Mutating a nanobody against Gp206

The target is Gp206: MNKVTVLLERSPYRYVSVGILDNGYPDYRIQKFDEWTKRYKDMYLCDNAMQIDTAMEDFEYTKWLDPDPEVGAYRKWN

The starting nanobody is: DVQLQASGGGSVQAGGSLRLSCVASQNSSDIVLWGWYRQVPGSQRERVALIDLVLTEYAGSVEGRFTISRDNAKNSIYLQMNNLKPEDSAVYYCRAYSGGSYWGQGTQVTVSS

Here is the predicted structure of the unmutated complex.
């Protein structure tokens, strides 16, 4: 059972580590809060620490990765 | 709330070595991702190295010369800097993510010709 560790939360997103992939690399994900289910859902599976670190620093990059960026768009986040 | 303390900076001649340390102020063994960053006055802070529970990653300009490591028992990371060059001169900062982004105070590294 993989433990979810929250690295950073910046609404509607959170940045998490969920353990180690079968290929030995860490499993970093960007998740987005889903208003219908009231749960965070995987939005983007990051390739490495560098990518998730970049996304945590650059909110526009996070939004660029989001296929539906306008969901929740009308409020300041974090 | 995590507090980070960086140390180990100093002045060395080109070709020399330094070892930086960064310690977290509390028993936060759940820090997954740490990093070292550096900044020269007038420039943006740049990423130097990252370490997680499994892997390390480096900026191209330091790969082969710098080594990041961690000691979870001491809540610490280190940066071993070998074959230092004048362009490595900067203020070095450590960073950790733990439900937020936390920075240490800088430690100055000065490399003279």

All structures and binding effects described here are computed predictions, not measurements.

The first variant carries R95D in the binder's CDR3, where R95 forms salt bridges with D53 and E57 on a target helix. It shows reduced predicted binding. D95 sits close to target E57, so repulsion between like charges probably replaces attraction. The starting sequence remains the working design.

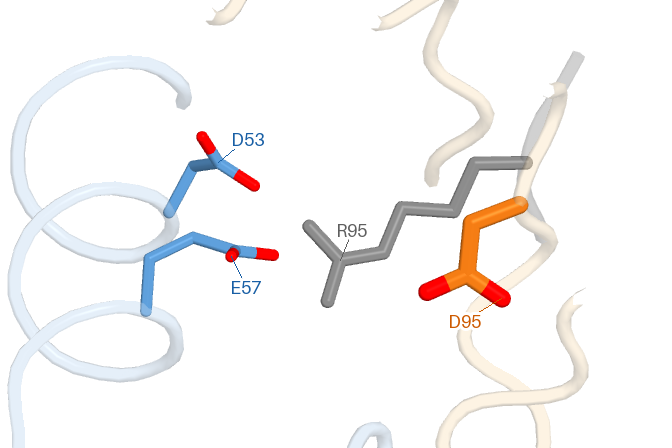
R95D beside target D53 and E57, with the old side chain gray, the new one orange and target residues blue. In every panel, a dashed line is a polar contact in that particular model; some don't hold up in repeat predictions, and the text doesn't count them.

Next come L33I and D52I. Binder L33 only grazes the target, while D52 in CDR2 rests against target P26 and Y28 and hydrogen-bonds to Y28. The pair is predicted to make the binder far less potent and is dropped. The variant has no reliable modelled pose, though isoleucine's side chain could not keep that hydrogen bond.

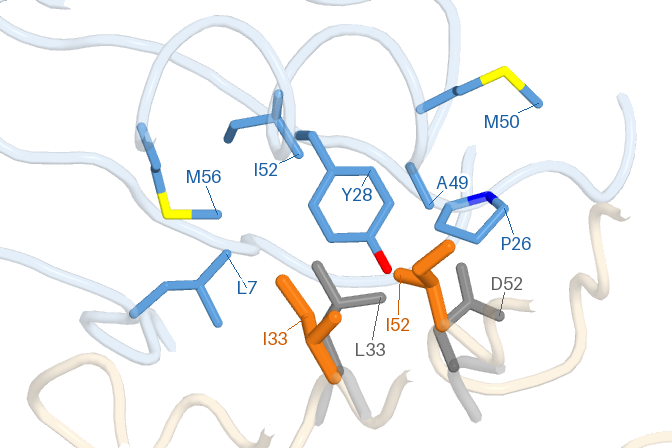
D52I and L33I laid onto the working design's pose, near target P26, Y28, A49 and M56.

L50F and R95Y put aromatic rings where binder L50 nestles against target A49, M50 and D53 and where R95 makes its salt bridges. The computed effect on binding is negative. The binder cannot be placed with confidence, so crowding of the helix is only a possible cause. Neither mutation is kept.

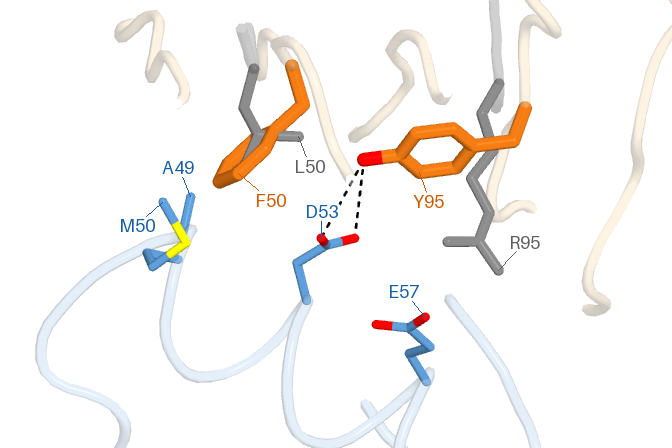
L50F and R95Y with target A49, M50, D53 and E57.

V54S and Y97N introduce small polar side chains. Binder V54 touches target I20 and P26, and Y97 lies against target L7 and M56 while hydrogen-bonding to D53. This variant is predicted to perform worse than the working design and is set aside. Its pose is uncertain, but losing nonpolar surface at either position could be responsible.

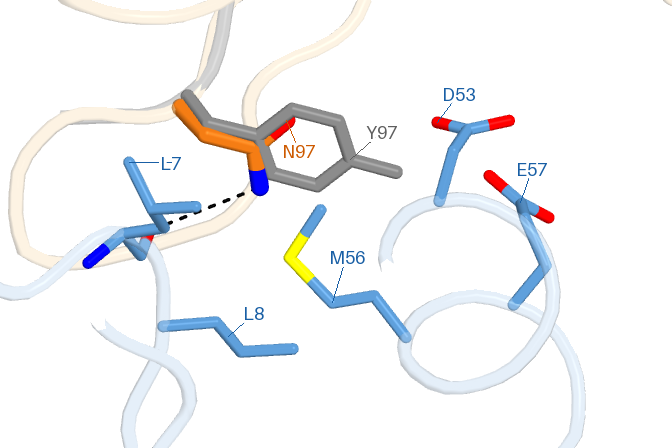
Y97N with target L7, D53 and M56.

L55I and E57D both alter CDR2. Binder L55 contacts target Y25, and binder E57 touches target N48 and M50 and hydrogen-bonds to the A49 backbone. The modelled interaction loses strength, so the working design stands. I55 has no stable contact, and D57 retains only target M50, perhaps because aspartate is too short to reach that backbone.

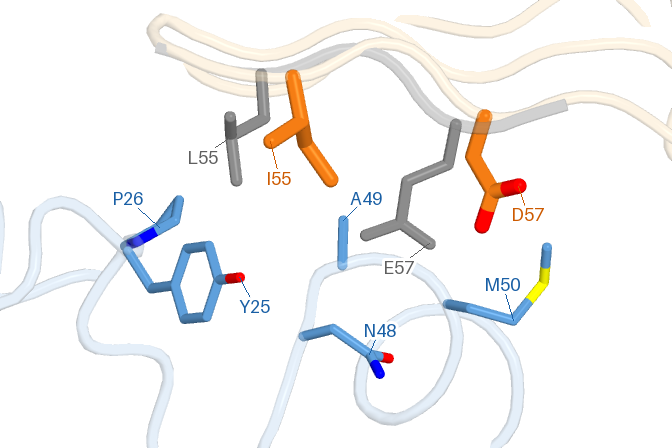
E57D and L55I with target Y25, N48, A49 and M50.

L55I now appears with G99S. The backbone of binder G99 hydrogen-bonds to that of V6 and L7 on a target strand. The variant shows weaker predicted binding and is discarded. S99 preserves those bonds, while I55 shifts to target P26, which binder D52 and V54 cease to touch. This rearrangement may be the cost, although neither mutation is tested alone.

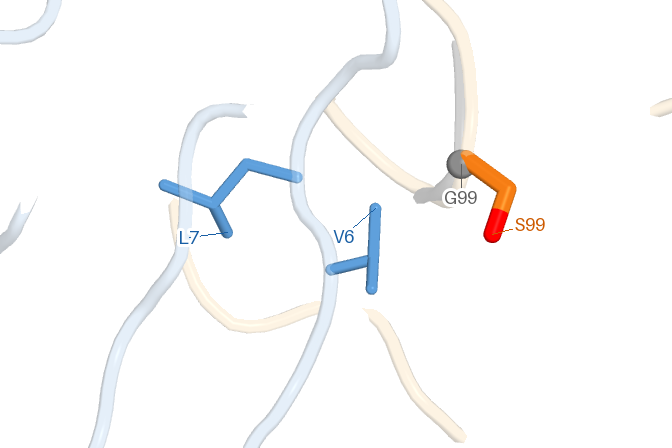
G99S with target V6 and L7.

D52N and S98D change the binder's partner for target Y28 and a serine that only brushes target V6 and L7. Together they are expected to leave the binder far less potent, and neither is retained. No dependable pose emerges. Position 52 may need its carboxylate, since asparagine is nearly the same size, but the pairing leaves this unproven.

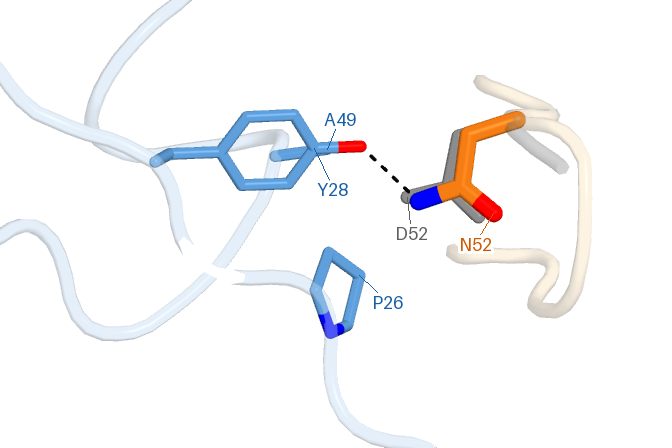
D52N with target P26, Y28 and A49.

L50D and Y58F replace the binder leucine lying on the target helix and a tyrosine that scarcely reaches target M50. The predicted effect is strongly negative, and both are dropped. There is no trustworthy pose, but a likely problem is burying a negative charge beside target A49, M50 and the acidic D53.

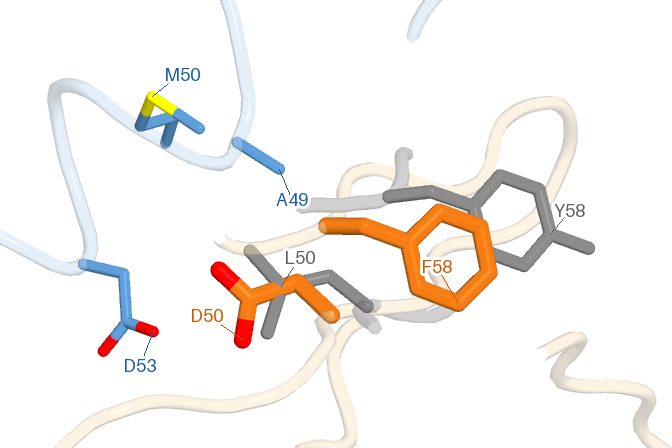
L50D and Y58F with target A49, M50 and D53.

D30N and V32F lie in CDR1, where D30 skims target T5 and V32 contacts T5 and L7. The variant is computed to perform about on par with the working design, which stays. F32 spreads over target L7, S17, P26 and Y28, while N30 makes no lasting contact. The contacts do not explain why this broader packing brings no gain.

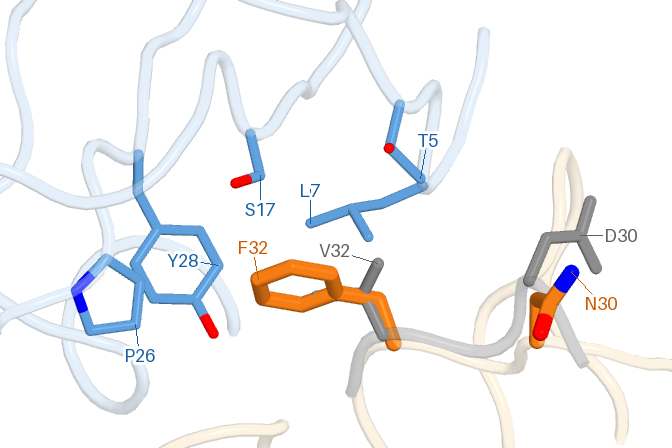
V32F and D30N with target T5, L7, S17, P26 and Y28.

L33N and Y97R change a lightly engaged binder leucine and the tyrosine that meets target L7, M56 and D53. The predicted interaction loses much of its strength, and the pair is rejected. With no settled pose, the cause is uncertain. Arginine might complement target D53, but it probably substitutes poorly for a ring against L7 and M56.

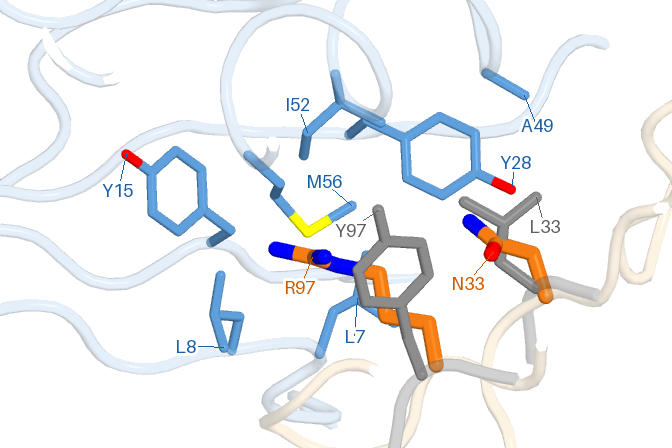
Y97R and L33N laid onto the working design's pose, near target L7, Y28, A49 and M56.

G99R adds a long side chain where the binder holds target V6 and L7 through backbone alone. The variant shows improved predicted binding and becomes the working design. R99 keeps the backbone bonds, leans on target V6 and forms a salt bridge with E9. The gain plausibly comes from adding side-chain contacts without disturbing the strand pairing.

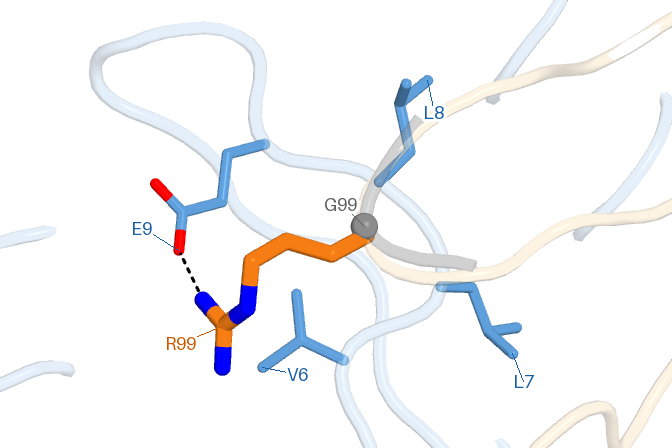
G99R with target V6, L7, L8 and E9.

L55S and S98D follow. Binder L55 now touches target Y25 and P26, and S98 grazes V6 and L7. The pair is predicted to make the binder more potent, and both are carried forward. S55 still contacts target Y25 and D98 remains peripheral, so the contacts offer no clear explanation. Because D98 is tolerated here, D52N looks the likelier cause of the earlier loss with S98D.

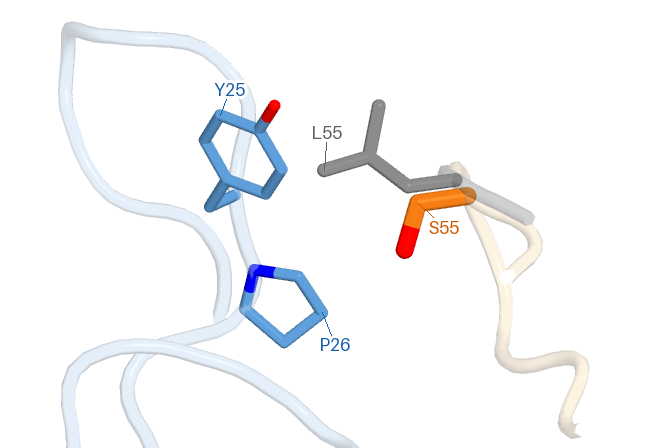
L55S with target Y25 and P26.

D52Y, on its own, replaces the binder aspartate that sits against target P26 and hydrogen-bonds to Y28. Its computed effect is strongly negative, so D52 stays. The variant cannot be positioned reliably, and the ring may simply not fit. Taken with the isoleucine and asparagine variants, this suggests that the site prefers a small, charged hydrogen-bond acceptor.

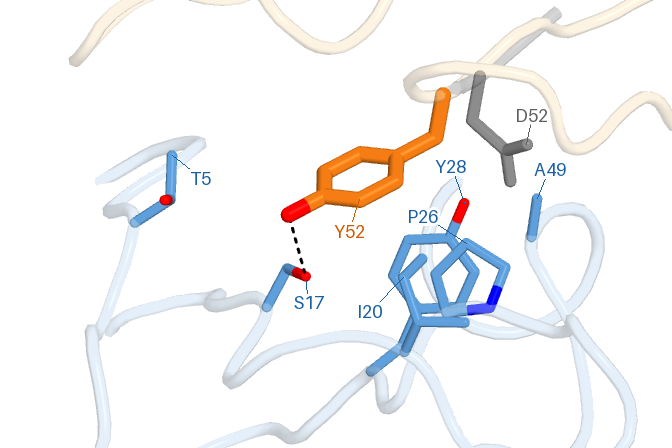
D52Y with target I20, P26, Y28 and A49.

Y97F removes only the hydroxyl through which binder Y97 bonds to target D53. The variant is predicted to perform worse than the working design and is not kept. F97 still lies against target L7 and M56, but the hydrogen bond is gone. That bond therefore appears to matter in its own right.

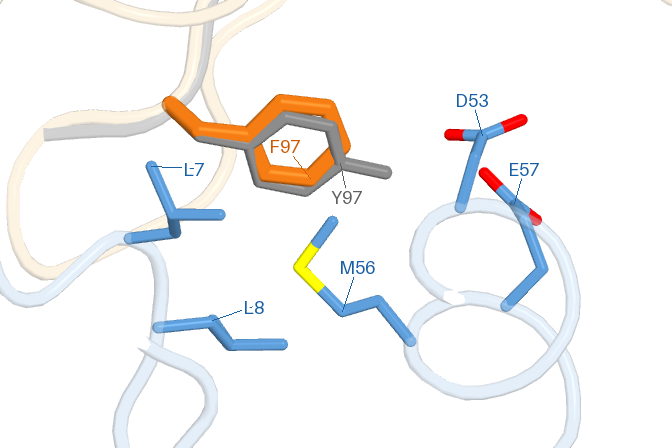
Y97F with target L7, D53 and M56.

R95L removes the charge from binder R95, which at this stage pairs only with target E57. The modelled interaction keeps about the same strength, and R95 is retained. L95 hardly reaches target D53 or E57, but binder Y97 gains a hydrogen bond to that glutamate and binder W103 settles against it. These contacts may offset the missing salt bridge.

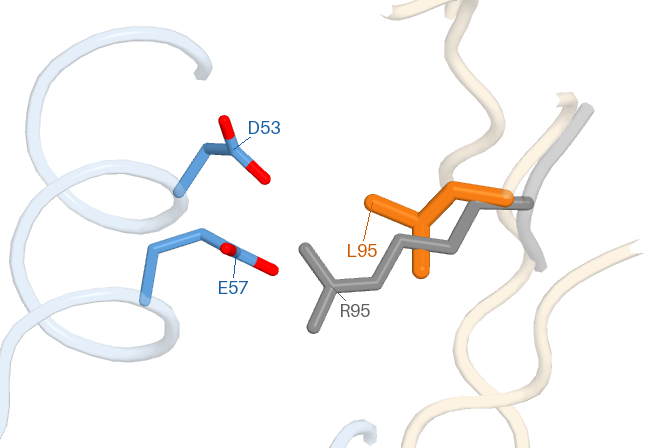
R95L with target D53 and E57.

R95K and S101A change that same arginine and a binder serine in slight contact with target L8. The variant shows improved predicted binding and becomes the working design. K95 forms salt bridges with both target D53 and E57, while A101 remains marginal. Lysine may fit the acidic pair better, although its share of the gain cannot be separated from that of S101A.

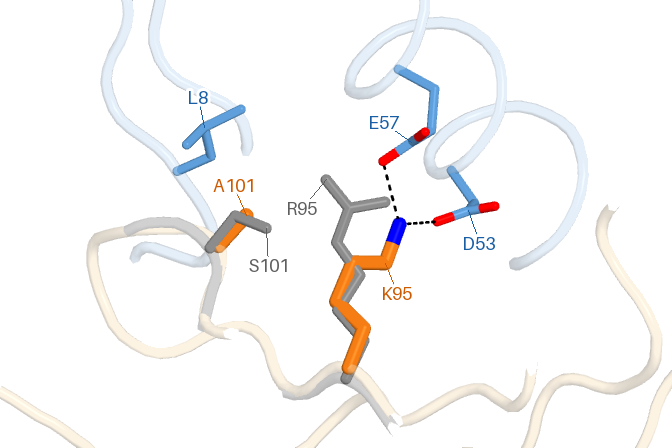
R95K and S101A with target L8, D53 and E57.

S55L and K95H restore the binder's leucine beside target Y25 and replace the lysine bridging target D53 and E57. They are predicted to make the binder less potent and are not adopted. L55 still touches Y25, while H95 only hydrogen-bonds to target E57. A shorter, mostly neutral histidine may serve the acids less well, and reversing L55S may also contribute.

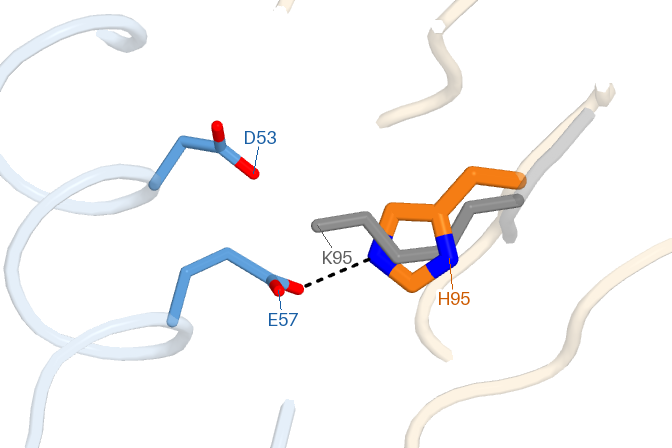
K95H with target D53 and E57.

The best design overall carries L55S, R95K, S98D, G99R and S101A. It is predicted to bind far better than the starting nanobody, and its interface is modelled with confidence.

Its sequence is: DVQLQASGGGSVQAGGSLRLSCVASQNSSDIVLWGWYRQVPGSQRERVALIDLVSTEYAGSVEGRFTISRDNAKNSIYLQMNNLKPEDSAVYYCKAYDRGAYWGQGTQVTVSS

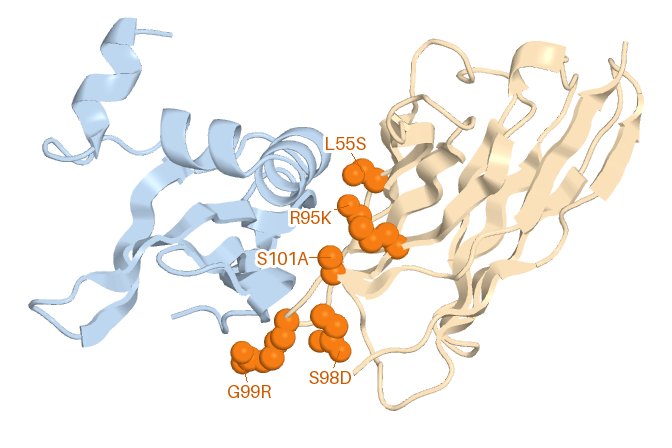
The final complex, with the target pale blue, the binder pale orange and the side chains that differ from the start as orange spheres.

The predictions favor a binder that meets the target's acidic helix with positive charges and hydrogen-bond donors. Binder Y37, R47, K95 and Y97 converge on target D53, and K95 also reaches target E57. Position 97 does best as tyrosine, with both ring and hydroxyl, and L50 provides a nonpolar surface for target A49 and M50. Along the target strand, binder R99 and G100 supply backbone hydrogen bonds. R99 also covers target V6, though its salt bridge to E9 is absent from the final model. Around target Y25, P26 and Y28, the favored CDR2 has aspartate at 52, valine at 54 and serine at 55.

The predictions argue against replacing binder D52 or Y97, and against an acid at 95 or, on evidence from paired mutations, at 50. Leucine is tolerated at 95, and extra bulk at 32 brings no evident benefit.